Side-chain changes in a minibinder against an AAA family ATPase

Target, an AAA family ATPase: MVERVGLAEATLLATSTRTPRLLIVAGTSGTGKSSTARRILLERDFTRCVSTDAIREVLRTTDPERSRPALHRSSFSQGGTGDAVLDWLETCDALEDGIRATVERARREGIDLLLEGVHVVPMDRLLQAWRRDGGVAVGVVLNVIDEAQHKAMLREREEVSWRRADRYIASLDRIRAIQDGLVDRAKVAGWPVIDVDRHDEVKRILHHMDLAWNALQA

Starting binder: MSKKKKKKKLTKEELKEKMKSSLLAFYRGENEDDVSDRENDIAIQYGDIEDLVDIQLDLYEKKEKENE

Co-folded model of the target and the binder:
Amino acid sequence: MVERVGLAEATLLATSTRTPRLLIVAGTSGTGKSSTARRILLERDFTRCVSTDAIREVLRTTDPERSRPALHRSSFSQGGTGDAVLDWLETCDALEDGIRATVERARREGIDLLLEGVHVVPMDRLLQAWRRDGGVAVGVVLNVIDEAQHKAMLREREEVSWRRADRYIASLDRIRAIQDGLVDRAKVAGWPVIDVDRHDEVKRILHHMDLAWNALQA
Amino acid sequence: MSKKKKKKKLTKEELKEKMKSSLLAFYRGENEDDVSDRENDIAIQYGDIEDLVDIQLDLYEKKEKENE
């Protein structure tokens, strides 16, 4: 078969026939959210991947006097309340508009987006606009059931930066409380919870993407 | 002797360059924070720096106009 696709025709095929896909991978430190996102990017050719941590770094520049403390601390650091889940929600609130703008820009452009991070509160409304536009939209929460395994995963990911591993381990109770908060909210929103210490998380996520794609075909 | 006028507020262009620099430092691992996988994301994120900055800068400017 002789290849007949020119540059202009290939661009039109990429933009006009492709169903745009939104995938949101939410999870705390130590659940492998960034590694999971990278594997999916490589296997399914997503064109854009954004971390909520990257959004935070950009937004921090708009607040040089640090008048918005939730922009300038980790999700698991003590915030205004001292409660792990409420303090985490403060960081989600601080990034909410920036995350929504990122998702809506990709939707309007008709391009794929993989969004990963701890600062996403699971909610169906985040996905509904994509689905109404005829796109595939899936949100998932990564979970580590076993605390000892979660601790081990935190150490493995930080082997090059032992100071960060110590910081995460010292905050393990807060990190796990935030994970439970994400899981609880995922159940309300109907987002799959994926136990990464029991299953191949990439295969599970891609299965949900396939289910969403098949639902559009029906 | 001062050679330039002081500005209390960054111009759009100055803020854009600051956003780019901050994001680039983040991907290089030069920022202090809780990000654990910066090295894994560097190659993927360089193509998206301009887009992410433009999105967040546009949002910031809309909010500034709404607060005038």

All structures and binding outcomes below are computed predictions, with no experimental measurements behind them.

1. L23I altered a first-helix leucine that lay against target A54 and V58. Predicted binding was impaired, and the starting design remained the baseline. Isoleucine reached only V58, suggesting that a side chain branched close to the backbone fitted this nonpolar patch less well.

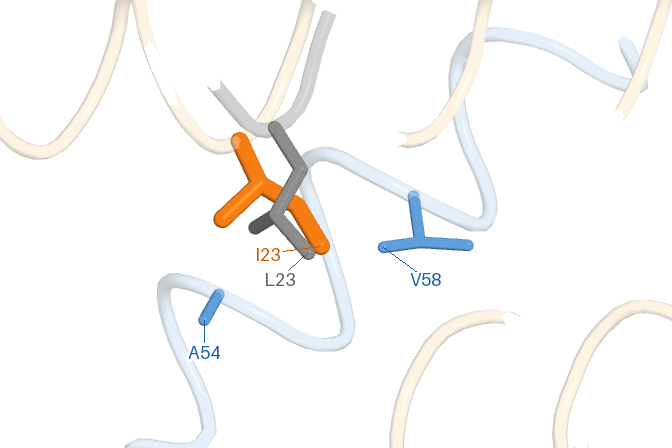
L23I beside target A54 and V58, with the old side chain gray, the new one orange and target residues blue. Throughout, dashed lines are the polar contacts of just the one model drawn; only those that persist from model to model count as bonds in the text.

2. V35T+D51F changed a loop valine that grazed target R56 and a second-helix aspartate salt-bridged to target R48. The resulting binder was predicted to grip more firmly and became the baseline. T35 hydrogen-bonded with target R56, R60 and S74 and met H72 and R73, while F51 rested against target R48, V50 and I111. Polar anchoring of the loop, nonpolar burial of the ring, or both could account for the gain.

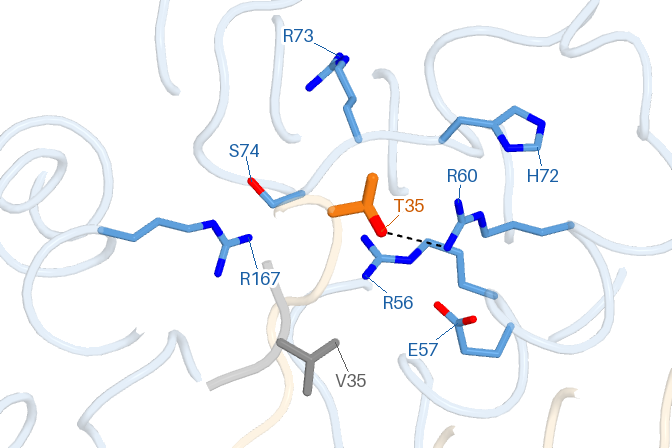
V35T near target R56, R60, H72, R73 and S74, with the old binder overlaid on the new pose.

3. D37E lengthened a loop aspartate that paired with target R56, hydrogen-bonded to S75 and H119, and touched S74, F76 and V118. The variant was modelled as binding more tightly and became the baseline. E37 kept the contacts with target S74 to F76, gave up R56, V118 and H119, and hydrogen-bonded to S29. The extra reach may have seated the loop better, since binder T35, E39 and I42 also gained hydrogen bonds.

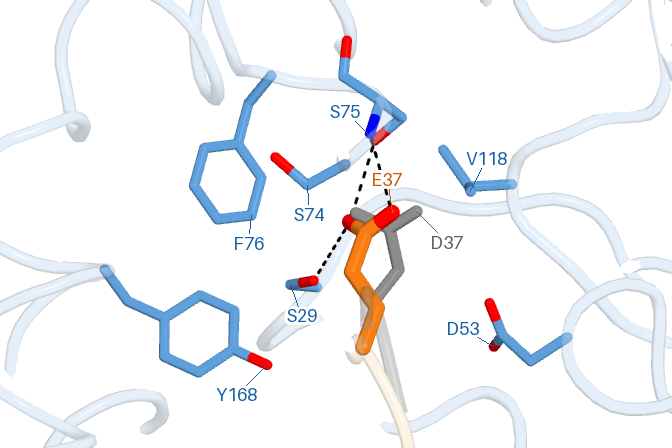
D37E among target S29, D53, S74, S75, F76 and V118.

4. E37S+Y46W replaced the glutamate bonded to target S29 and S75 and a loop tyrosine that skimmed target R48. Computed binding was severely impaired, and the baseline stood. S37 made only faint contacts, W46 found no steady partner, and the binder shifted on the target. Serine was probably too short to anchor the loop, although the tryptophan may have contributed.

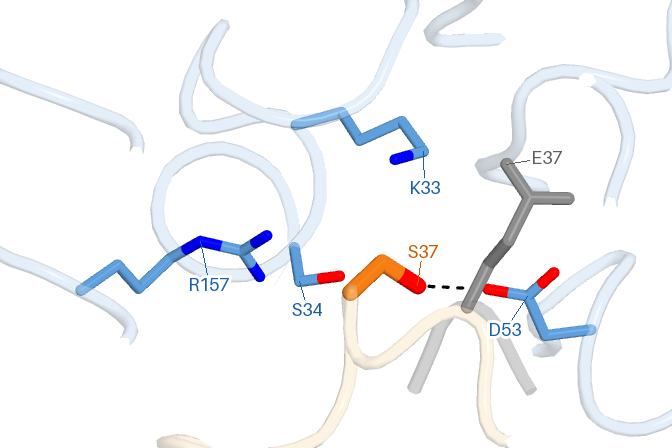
E37S near target K33, S34, D53 and R157, with the old binder overlaid on the new pose.

5. E37D+Q45L shortened the same glutamate and replaced a loop glutamine that touched target L41 and hydrogen-bonded to the backbone of F46 and T47. The expected grip was far weaker than the baseline's. D37 regained target R56 but lost S29 and F76, and leucine could not supply the glutamine's hydrogen bonds. The reversion probably explained part of the loss, in line with variant 3.

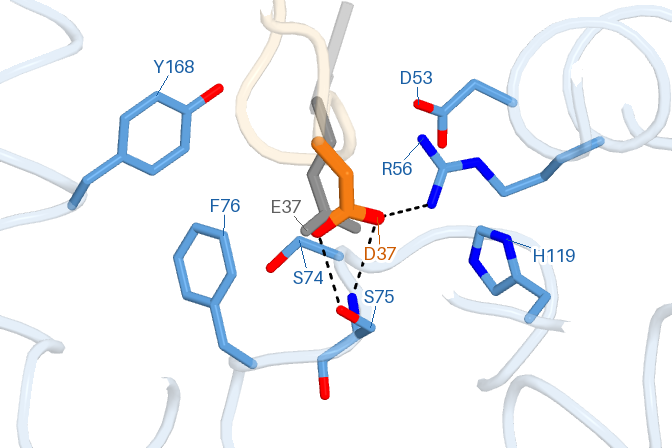
E37D among target D53, R56, S74, S75 and F76.

6. F26N removed a first-helix ring that covered target D53, A54 and E57. This variant was predicted to bind far less tightly than the baseline. N26 touched only E57, and binder T35 and S36 lost hydrogen bonds to the target. A small polar amide apparently could not replace the ring's broad surface against the target helix.

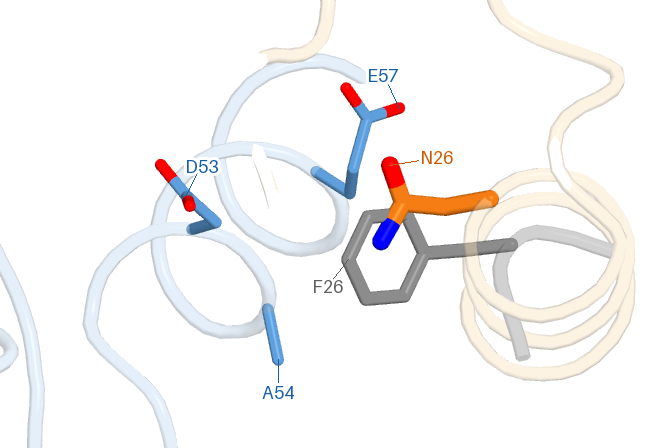
F26N beside target D53, A54 and E57.

7. K18Q+E37M changed a first-helix lysine resting on target T61 and the glutamate bonded to target S29 and S75. Modelled binding was greatly impaired, and neither change was kept. Q18 scarcely reached T61, while M37 lay against target R167 and Y168 instead. Methionine has length but no carboxylate, so it was probably a poor partner for the serine hydroxyls, though its effect was not isolated.

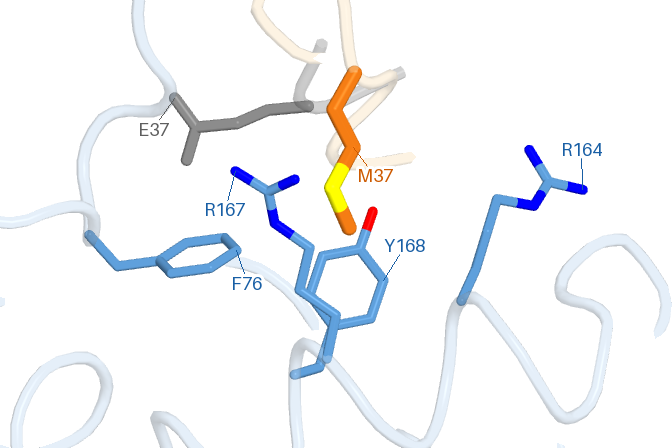
E37M near target F76, R164, R167 and Y168, with the old binder overlaid on the new pose.

8. E39S+G47W replaced a loop glutamate, salt-bridged to target K33 and hydrogen-bonded to S34, and a glycine in marginal contact with target R48. The computed grip was much weaker than the baseline's. S39 kept a bond to S34 but lost K33, and W47 leaned on target T47 and R48. The lost charge pair, strain from replacing glycine, or both presumably outweighed the added surface.

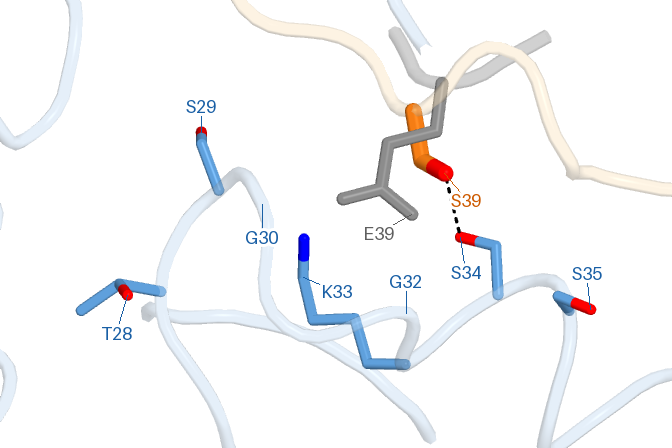
E39S near target G30, G32, K33, S34 and S35.

9. F51L trimmed the second-helix residue lodged among target R48, V50, A106 and I111. The variant was expected to bind far less tightly than the baseline. L51 touched only target R48 and R105, and binder D41 and I42 lost their backbone bonds to target R38. Hydrophobicity alone seemed insufficient here without the ring's size and reach.

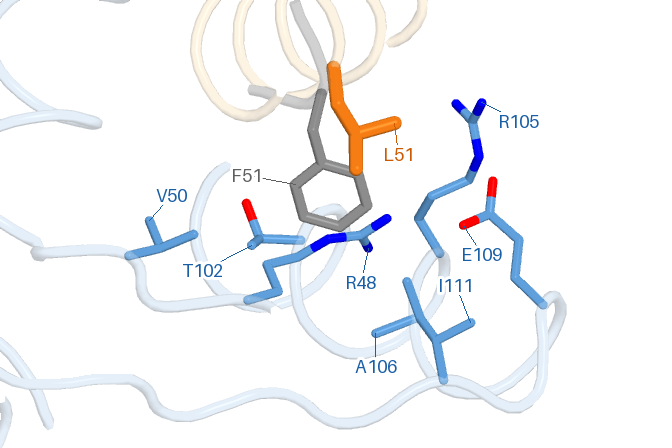
F51L among target R48, V50, R105, A106 and I111.

10. S22L+L23W enlarged a first-helix serine that brushed target E57 and T61 and the leucine on target A54 and V58. Predicted binding fell far below the baseline. L22 met T61 and W23 retained the leucine's partners, but binder L15, I42 and Q45 lost contacts. Added bulk at either position may have disturbed the fit farther along the interface.

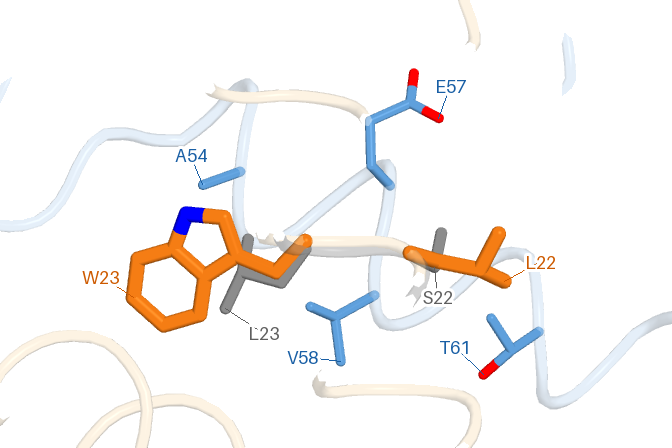
S22L+L23W beside target A54, E57, V58 and T61.

11. K18R+D33P changed the lysine on target T61 and a loop aspartate salt-bridged to target R60. The resulting binder was modelled as gripping far less firmly than the baseline. R18 hardly reached T61, and P33 exchanged the salt bridge for a backbone bond to target R167. Binder D34, T35 and E37 lost hydrogen bonds, suggesting that proline distorted the loop, although K18R could have shared responsibility.

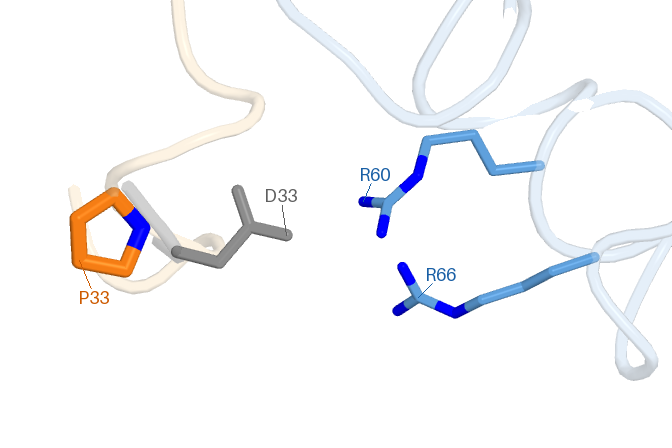
D33P near target R60 and R66.

12. G47D added a carboxylate just before the second helix, where glycine had grazed target R48. The variant was computed to bind less tightly than the baseline. D47 formed no salt bridge with R48, while binder Q45 lost its bond to target F46 and binder F51 lost target I111. The turn may have depended on glycine's flexibility, which would also fit variant 8.

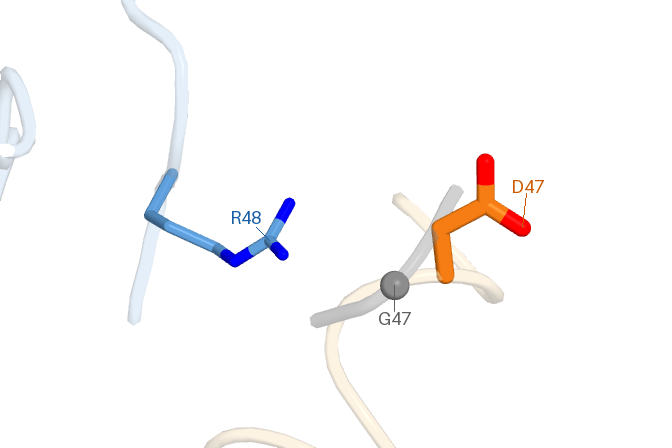
G47D beside target R48.

13. Q56M+L59T altered the second helix, where glutamine touched target V58 and L59 and hydrogen-bonded to G98 and T102, and the binder's leucine touched target D97. Predicted binding was essentially unaltered, so the baseline stayed. M56 lost the hydrogen bonds but added contact with target I55, while T59 only skimmed the target. New nonpolar contact may have offset the losses.

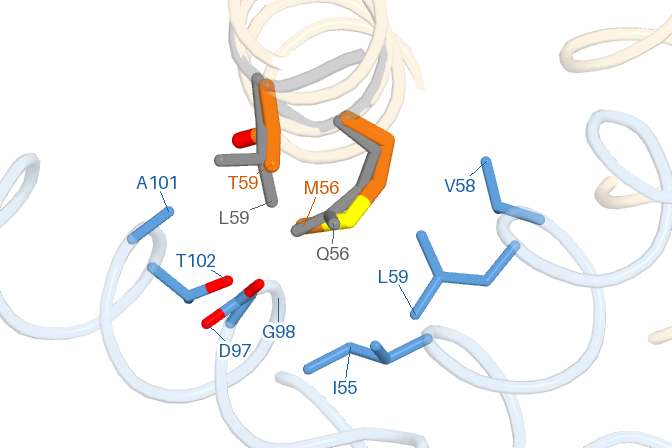
Q56M+L59T among target I55, V58, L59, D97, G98 and T102.

14. F26R+D41T replaced the ring over target D53, A54 and E57 and a loop aspartate that touched target S35, bonded to R38 and paired with R157. The expected grip was far weaker than the baseline's. R26 formed a salt bridge with target E57 but lost D53 and A54 and approached the like-charged R60. T41 kept only its backbone bond to target R38. The new charge pair apparently could not repay the combined losses.

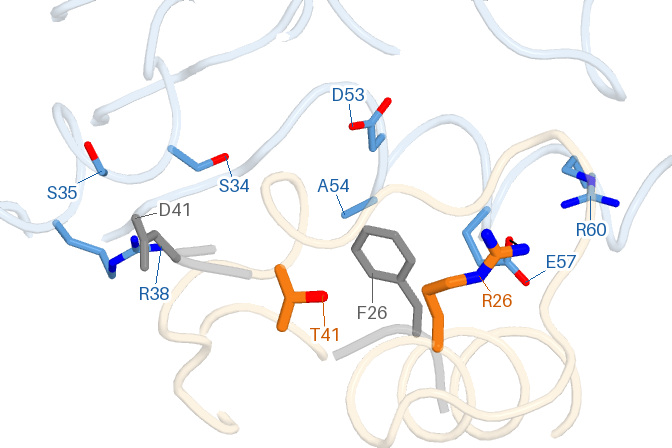
F26R+D41T near target S35, R38, D53, A54, E57 and R60.

15. L59E put a charge in place of the second-helix leucine on target D97. The variant was predicted to bind about as tightly as the baseline and was not carried forward. E59 touched target A101 and sat near the negative D97. Together with variant 13, this suggested a tolerant position.

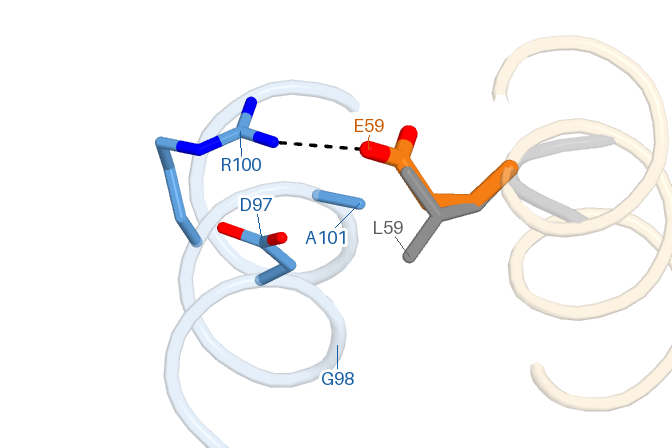
L59E near target D97, G98, R100 and A101.

The best design was variant 3, which carried V35T+D37E+D51F. It was predicted to bind far better than the starting binder, with a confidently modelled interface.

Final binder: MSKKKKKKKLTKEELKEKMKSSLLAFYRGENEDDTSERENDIAIQYGDIEFLVDIQLDLYEKKEKENE

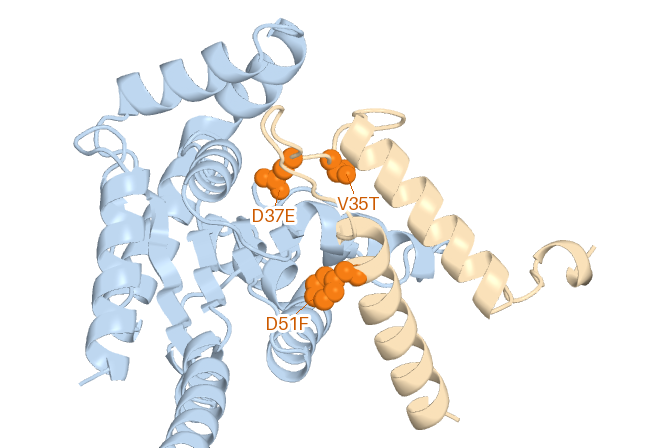
The final complex, with the target pale blue, the binder pale orange and the side chains of V35T+D37E+D51F as orange spheres.

The predictions favored a binder with closely fitted nonpolar residues on its helices and a polar, acidic loop between them. On the helices, they preferred phenylalanine at 26 over target D53, A54 and E57, phenylalanine at 51 against target V50, A106 and I111, and leucine at 23 on target A54 and V58. In the loop, they preferred glutamate at 37, long enough to reach both target S29 and S75, and glycine at 47. Paired changes gave less direct support to hydrogen-bonding T35 and Q45 in the binder, and to its acidic D33, E39 and D41 facing target R60, K33 and R157, respectively. Binder position 59 was permissive, and 56 accepted methionine alongside L59T. The predictions disfavored replacing either phenylalanine with the smaller or charged residues tried, shortening or neutralizing the loop's acids, and adding bulk around binder positions 22, 23, 46 and 47.